A nanobody against ribosomal protein bL28

This site on the large ribosomal subunit protein bL28 of Rhodopseudomonas palustris posed a mixed chemical problem. A strand with exposed backbone groups lay beside a helix, and across them hydrophobic side chains were interspersed with charges of both signs. A binder had to cover the nonpolar surface while giving partners to any polar groups it buried.

Target sequence: MSRRCELTAKGAQVGHKVSHSNIKTKRRFLPNLVNVTFLSDALGRPVRLRVSTNALKSVDHRGGLDGFLLKAKDAELSPKAVDIKRQIQKKKLTAELAALA

Starting nanobody: QVQLQESGGGLVQAGGSLRLSCAVSGSISYIYKLGWYRQAPGKQREFVASILSGGSTDYRDSVKGRFTISRDNAKNTVYLQMNSLKPEDTAVYYCNALVEAYSDPGHLTYYWGQGTQVTVSS

Predicted structure:
Amino acid sequence: MSRRCELTAKGAQVGHKVSHSNIKTKRRFLPNLVNVTFLSDALGRPVRLRVSTNALKSVDHRGGLDGFLLKAKDAELSPKAVDIKRQIQKKKLTAELAALA
Amino acid sequence: QVQLQESGGGLVQAGGSLRLSCAVSGSISYIYKLGWYRQAPGKQREFVASILSGGSTDYRDSVKGRFTISRDNAKNTVYLQMNSLKPEDTAVYYCNALVEAYSDPGHLTYYWGQGTQVTVSS
Repeated sequence: MSRRCELTAKGAQVGHKVSHSNIKTKRRFLPNLVNVTFLSDALGRPVRLRVSTNALKSVDHRGGLDGFLLKAKDAELSPKAVDIKRQIQKKKLTAELAALA
Repeated sequence: QVQLQESGGGLVQAGGSLRLSCAVSGSISYIYKLGWYRQAPGKQREFVASILSGGSTDYRDSVKGRFTISRDNAKNTVYLQMNSLKPEDTAVYYCNALVEAYSDPGHLTYYWGQGTQVTVSS
């Protein structure tokens, strides 16, 4: 879905259970989304993701894409971001094994 | 195509001040965010400060009140005023920009500078 953050598990925000028995319907909140190209040090290539502005702030605070993904819990990440995290982990493990050989 | 050049690093005694500059050049349509990161030997690169195109700023907690980020849109330059410097602030400081280049409309790309050394002696 092109209207979802591809990094964090944040999606369209719906009004919570407070809209219970009221006639008032939930408001759909879509995070502000931007297309961003990150440079992944571990993968050695650009990674293009559509991300929320809140996710960008989190990436910044963790020193970039790789640091963000490696420190985040899988439950905090979108399925696409979990896949990228796994690729980074695999690359780092392969490099560590090559250094020990 | 987009280039970042840092300057203003150097050696300073604890309690002193430095001002870092970073000029952004190239085929730029829009600069969304400018920022500063730092990395000491053997440590992970860490966020220092950022400033959005609208002027909103953000800082690492350990530098709040001591460091000030600002930008000059006419010069496409970001500054980091560093006051009350401590030995713990010693690192290579990297400029970072999130930019829409004319060659890739509708997309923002991170660009990084080569870094400038800041050394704070006790």

All structures were modelled, and every verdict on binding came from a computed score rather than a measurement. Numbering is sequential along each chain and follows no antibody scheme. Residues belong to the nanobody unless marked as the target's.

In the starting model, CDR3 ran along the target strand, with Leu108 and Tyr110 making backbone hydrogen bonds to it. Lys33, Tyr37 and Tyr110 converged on target Asp60, while Phe47 and Asp58 met target His61. Arg45 formed a salt bridge with target Asp41, as did Asp104 with target Arg48. Each step was compared with the parent sequence, the best design up to that point.

Step 1. Thr109Leu + Tyr110Arg changed neighbours in CDR3. Thr109 had rested on target Thr37, while Tyr110 had covered target Val36, Phe38 and Leu56 and hydrogen-bonded to target Asp60. Predicted binding was essentially unchanged, and the parent sequence was kept. Leu109 still touched target Thr37, and Arg110 traded the tyrosine's contacts for a salt bridge with target Asp60, which may have offset the lost packing.

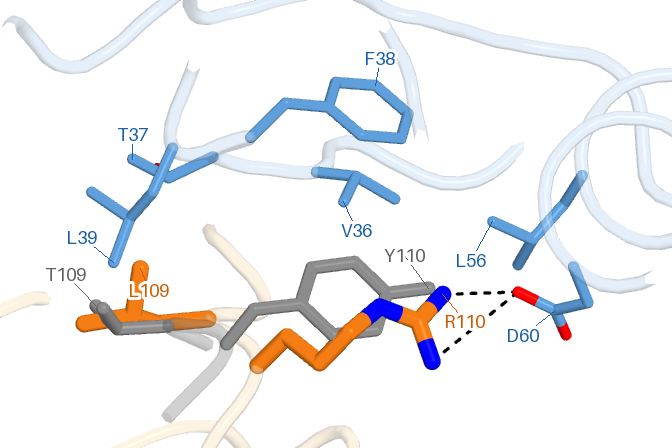
Tyr110Arg and Thr109Leu near target Val36, Thr37, Phe38 and Asp60, with old side chains in gray, new ones in orange and target residues in blue. The close-ups each come from a single predicted structure, whose polar contacts are dashed; a bond that most other predictions lack is treated as absent in the text.

Step 2. Tyr32Asn + Asp58Ser replaced a CDR1 ring that grazed target Thr53 and Leu56, and a CDR2 acid that hydrogen-bonded to target His61. Predicted binding was weaker. The variant could not be placed reliably, so it is only a conjecture that serine was too short to reach the histidine.

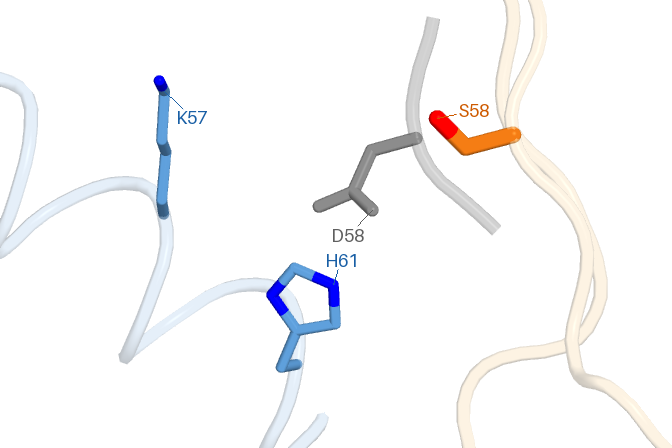
Asp58Ser beside target Lys57 and His61.

Step 3. Leu108Met + Thr109Ser altered the CDR3 side chains lying against target Val34 and Thr37, respectively. The modelled interface deteriorated, and no dependable binding geometry emerged. Both replacements were unbranched and may have held the strand pairing less firmly.

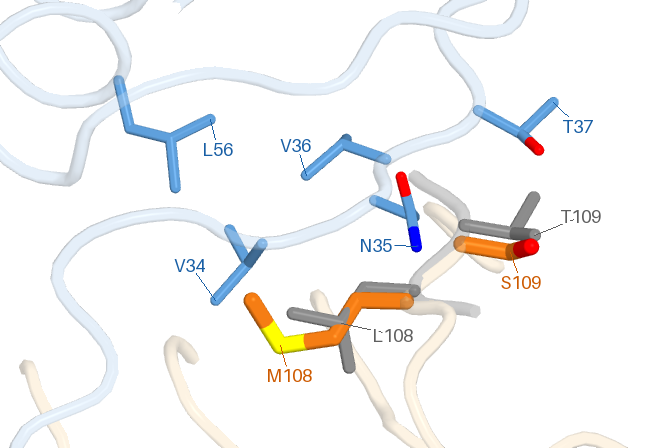
Leu108Met and Thr109Ser along target Val34 to Thr37.

Step 4. Lys33Val + Leu108Ser changed the CDR1 lysine paired with target Asp60 and the leucine on target Val34. The variant was inferior by the score, and its position was uncertain. Valine cannot form a salt bridge and serine offers little nonpolar surface, so either mutation could have been responsible.

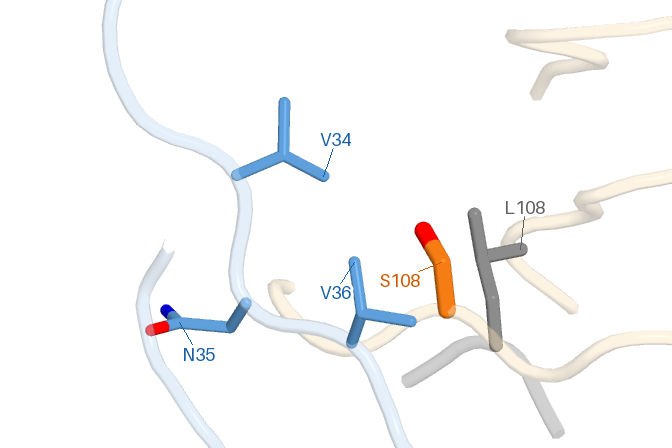
Leu108Ser with target Val34, Asn35 and Val36.

Step 5. Asp58Leu + Tyr110Trp replaced the partner of target His61 and the ring spanning target Val36, Phe38 and Leu56. The pair was predicted to be severely damaging, and the model gave no trustworthy contacts. Leucine lacks a hydrogen-bonding side chain, and the larger indole may have fitted poorly between strand and helix.

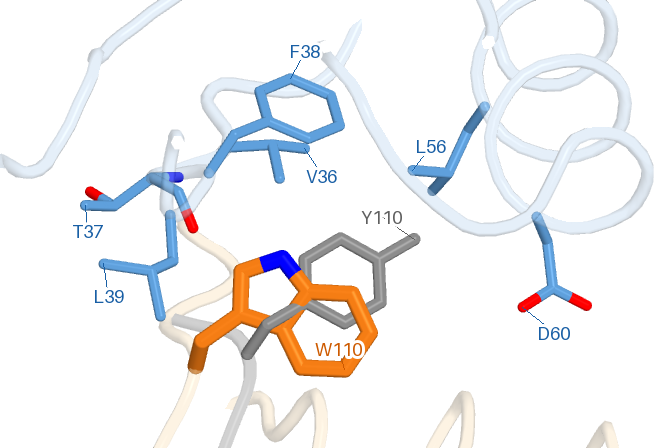
Tyr110Trp among target Val36, Phe38, Leu56 and Asp60.

Step 6. Tyr30Phe + Leu52Thr changed residues in CDR1 and CDR2 that had no consistent contact with the target. Predicted binding was much stronger, and this became the parent sequence. Phe30 now lay against target Arg28, while Thr52 remained unengaged. Tyr32 and Leu108 reached target Leu30, and Tyr37 bonded to the backbone of target Asp60, although Leu98 loosened from target Leu56 and Asp104 lost its salt bridge. Aromatic rings pack well against arginine, which may have helped, but neither mutation was tested alone.

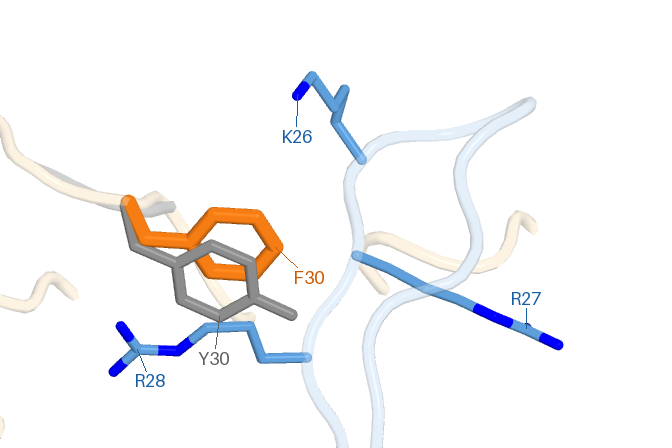
Tyr30Phe near target Lys26, Arg27 and Arg28, with the old binder laid onto the new pose.

Step 7. Ser53Asn + Leu108Ala combined a CDR2 position without a regular partner and the leucine now touching target Leu30 and Val34. The modelled interface deteriorated sharply. Asn53 only brushed target Arg28, and Ala108 kept the backbone bonds but lost the packing. His107 also lost a bond to target Thr37, and Trp112 left target Leu39. This suggested that strand pairing needed support from a substantial side chain.

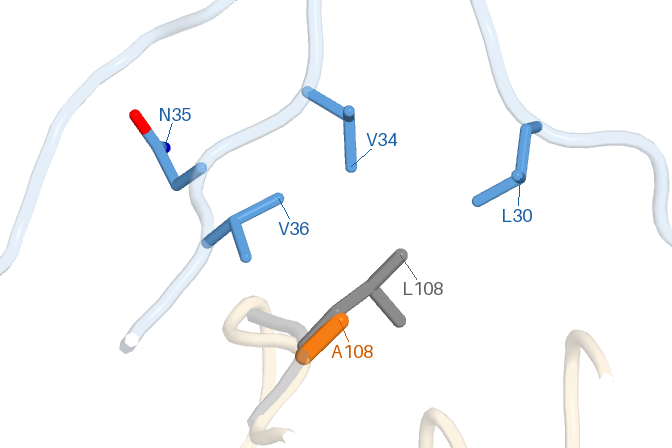
Leu108Ala facing target Leu30, Val34 and Asn35.

Step 8. Gly54Asp + His107Asn changed an unengaged CDR2 glycine and a CDR3 histidine that bonded to target Thr37 and leaned on target Arg48. The mutations were predicted to be tolerated, with no clear gain, and were not retained. Asp54 found no partner, while Asn107 stayed against target Arg48 and bonded to target Asn35. One polar side chain apparently stood in for another.

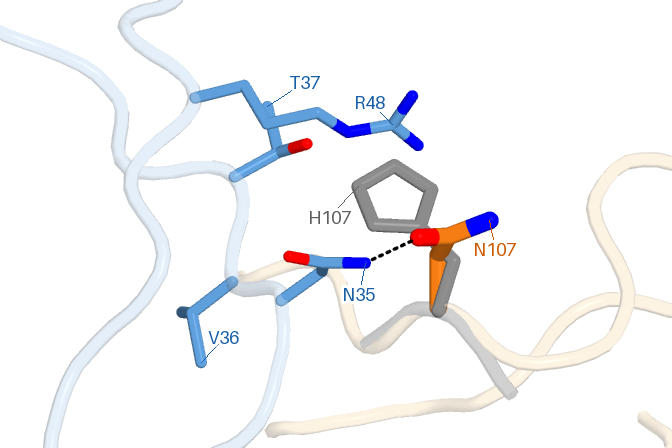
His107Asn with target Asn35, Thr37 and Arg48.

Step 9. Phe30Glu + Asp58His replaced the ring on target Arg28 and the acid bonded to target His61. Predicted binding was far weaker. Glu30 merely skimmed target Arg27, and His58 made no lasting contact. A complementary charge seemed a poor substitute for aromatic packing, though the lost hydrogen bond could equally have explained the result.

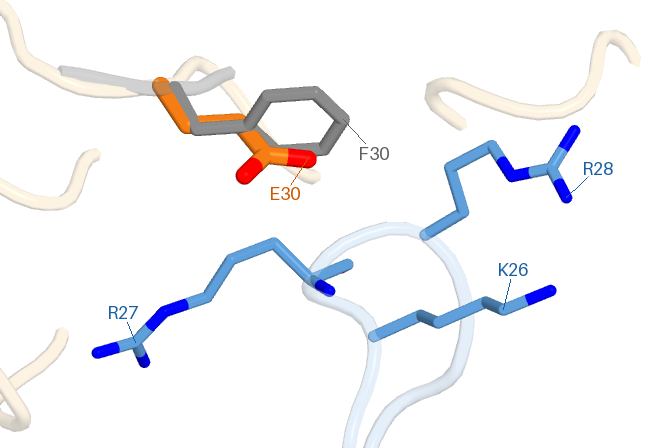
Phe30Glu beside target Lys26, Arg27 and Arg28.

Step 10. Leu34Glu + Gly54Asp put acids at CDR1 and CDR2 positions that had no persistent target contact. The pair was predicted to be advantageous and was carried into the parent sequence. Neither acid engaged the target, and Tyr37 lost its bond to the backbone of target Asp60, so the contacts did not explain the gain. Longer-range attraction to this basic protein was one possibility.

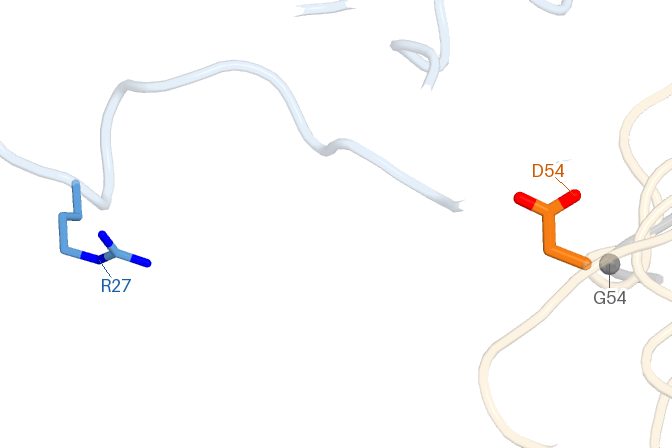
Gly54Asp and target Arg27.

Step 11. His107Leu + Tyr110Gly changed the histidine contacting target Asn35, Thr37 and Arg48, and the tyrosine between the target's strand and helix. The variant was far inferior by the score and had no credible docked arrangement. Losing the histidine's polar groups and the entire tyrosine side chain probably left CDR3 poorly anchored.

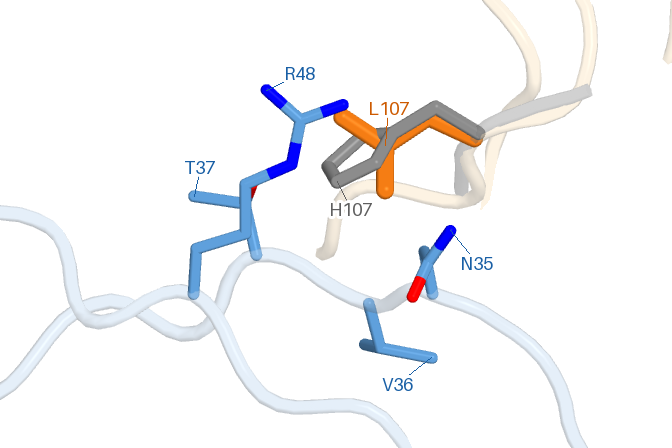
His107Leu near target Asn35, Thr37 and Arg48, with the variant laid onto the earlier design's pose.

Step 12. His107Phe + Thr109His altered that same histidine and the threonine resting on target Thr37. Together they were predicted to destabilize the complex. Both new rings kept the packing, but Phe107 could not make the histidine's hydrogen bonds. The binder shifted, losing the Arg45 salt bridge and the backbone bond from Tyr110 to target Thr37. Polar contacts at position 107 may have helped keep the loop aligned.

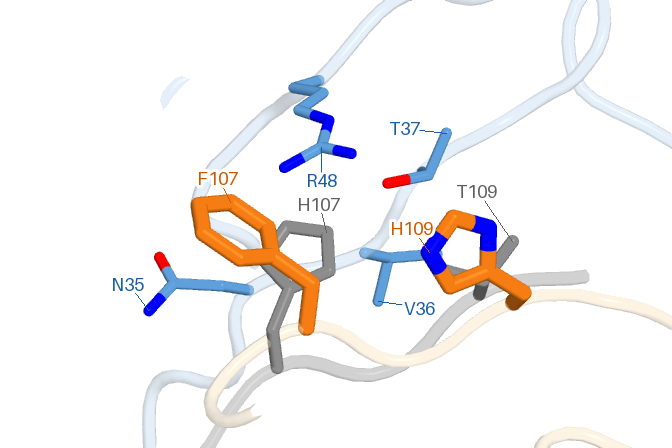
His107Phe and Thr109His against target Asn35, Thr37 and Arg48.

Step 13. Leu108Tyr + Tyr110Leu swapped the leucine on target Val34 with the tyrosine on target Val36, Phe38 and Leu56. Much weaker binding was predicted. The backbone bonds survived, and Tyr108 touched target Leu30 and Val34, but Leu110 packed only against target Phe38 and had no hydroxyl for target Asp60. Arg45 also lost its salt bridge. Added bulk at 108 apparently could not repay these losses.

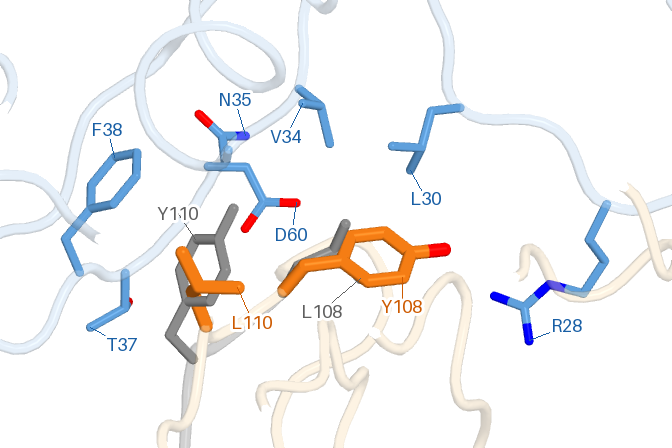
Leu108Tyr and Tyr110Leu with target Leu30, Val34, Phe38 and Asp60.

Step 14. Leu98Pro + Asp104Ser changed a CDR3 leucine in glancing contact with target Val36 and Leu56, and an aspartate that by then had no steady partner. The modelled interface deteriorated greatly. Neither new residue engaged the target, and Trp112 came off target Leu39. These modest contact changes explained little, but proline may have distorted the base of the loop.

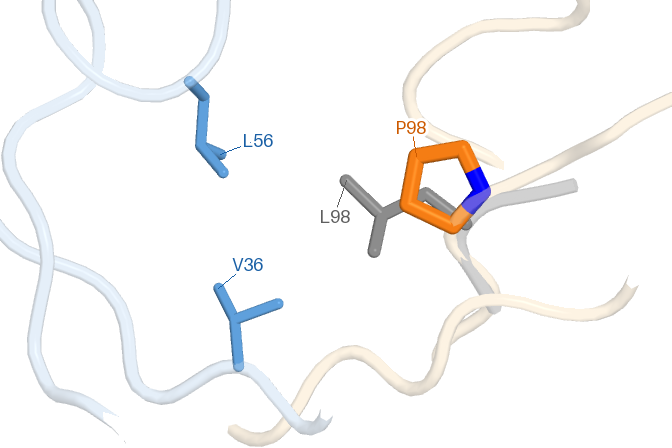
Leu98Pro near target Val36 and Leu56.

Step 15. Leu108Ile + Tyr110Gly replaced the strand-pairing residues whose side chains covered target Val34, Val36, Phe38 and Leu56. The combination was predicted to be highly damaging, and the binder's placement was unresolved. Glycine probably left the hydrophobic patch uncovered and loosened the backbone, although isoleucine could also have contributed.

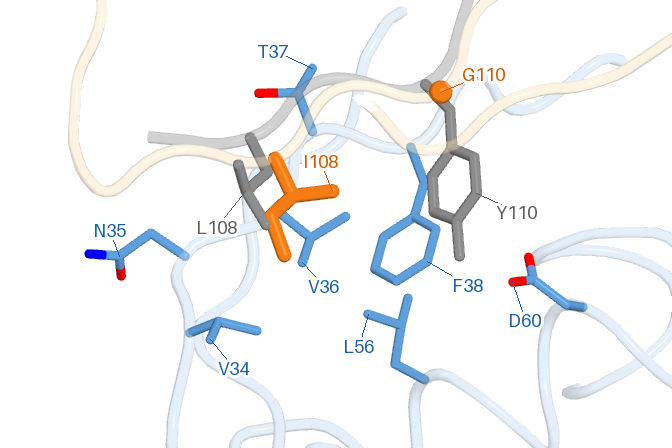
Leu108Ile and Tyr110Gly across target Val34, Val36, Phe38 and Leu56.

Step 16. Leu98Ile + Tyr110Arg changed the leucine at the edge of target Val36 and Leu56 and the tyrosine lying over them. Predicted binding was far weaker, with no reliable structure to inspect. Arg110 had been tolerated in step 1, so the difference could have reflected Ile98, the absence of Leu109 or the altered parent sequence.

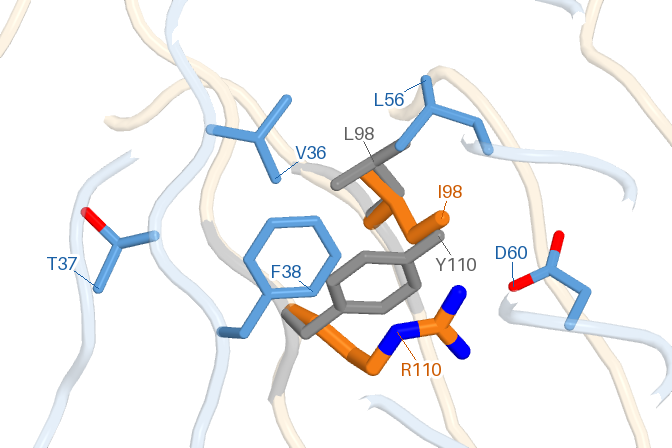
Tyr110Arg and Leu98Ile near target Val36, Phe38, Leu56 and Asp60, with the variant laid onto the earlier design's pose.

Step 17. Leu98Ile + Leu108Val replaced the leucine brushing target Val36 and Leu56 and the one on target Val34. By the score, the result was greatly inferior. Ile98 just reached target Asp60, and Val108 kept its backbone bonds and touched target Val34 and Val36, while Trp112 lost target Leu39. The contacts did not readily account for so large a drop, though branching next to the backbone may have suited this loop poorly.

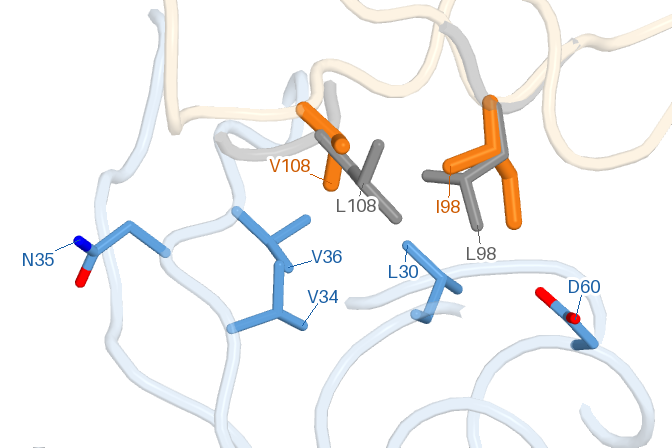
Leu108Val and Leu98Ile with target Val34, Val36 and Asp60, with the old binder laid onto the new pose.

Step 18. Asp104Asn + Tyr110Phe neutralized an unengaged CDR3 acid and removed the hydroxyl that bonded to target Asp60. The pair was predicted to destabilize the complex severely. Phe110 preserved the ring packing and backbone bond, Asn104 grazed target Arg48, and Phe47 came away from target His61. The missing hydroxyl was a plausible cause, but the lost negative charge could also have mattered.

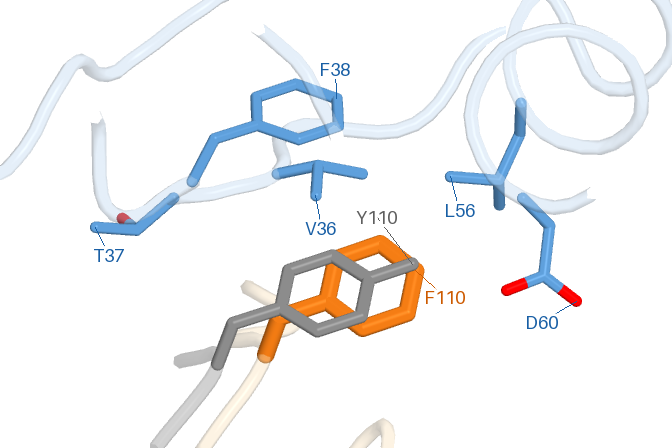
Tyr110Phe among target Val36, Phe38, Leu56 and Asp60.

The best design came from step 10 and carried Tyr30Phe + Leu34Glu + Leu52Thr + Gly54Asp. Its predicted binding was much stronger than that of the starting nanobody, and its interface was modelled with moderate confidence.

Final nanobody: QVQLQESGGGLVQAGGSLRLSCAVSGSISFIYKEGWYRQAPGKQREFVASITSDGSTDYRDSVKGRFTISRDNAKNTVYLQMNSLKPEDTAVYYCNALVEAYSDPGHLTYYWGQGTQVTVSS

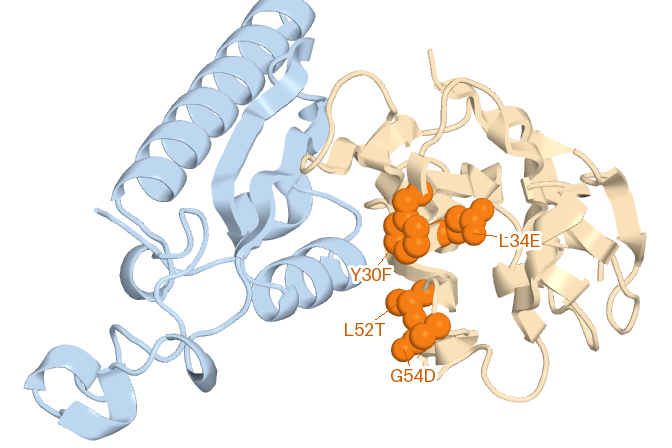
The whole final complex, with the target in pale blue, the binder in pale orange and side chains that differ from the start as orange spheres.

The predictions favored a CDR3 paired through its backbone with target Asn35 and Thr37. They preferred leucine at 108, over target Val34, and tyrosine at 110, where one side chain covered target Val36, Phe38 and Leu56 and also bonded to target Asp60. Arginine, the only replacement tolerated at 110, likewise engaged that acid, but held up in just one setting. Position 107 appeared to suit a hydrogen-bonding residue such as histidine or asparagine.

Around this core, the best model kept Lys33 paired with target Asp60, Arg45 with target Asp41, Phe47 and Asp58 against target His61, and Trp112 on target Leu39. The predicted gains came from outside CDR3, first with Phe30 and Thr52, then with acids at 34 and 54. None of these held a steady target contact in the final model, so their roles remained uncertain.

The predictions disfavored variants that replaced Leu98, Leu108 or Asp58, made position 107 nonpolar, or removed the polar link from position 110 to target Asp60. Because every mutation came with a partner, these preferences rested on recurring patterns rather than isolated effects.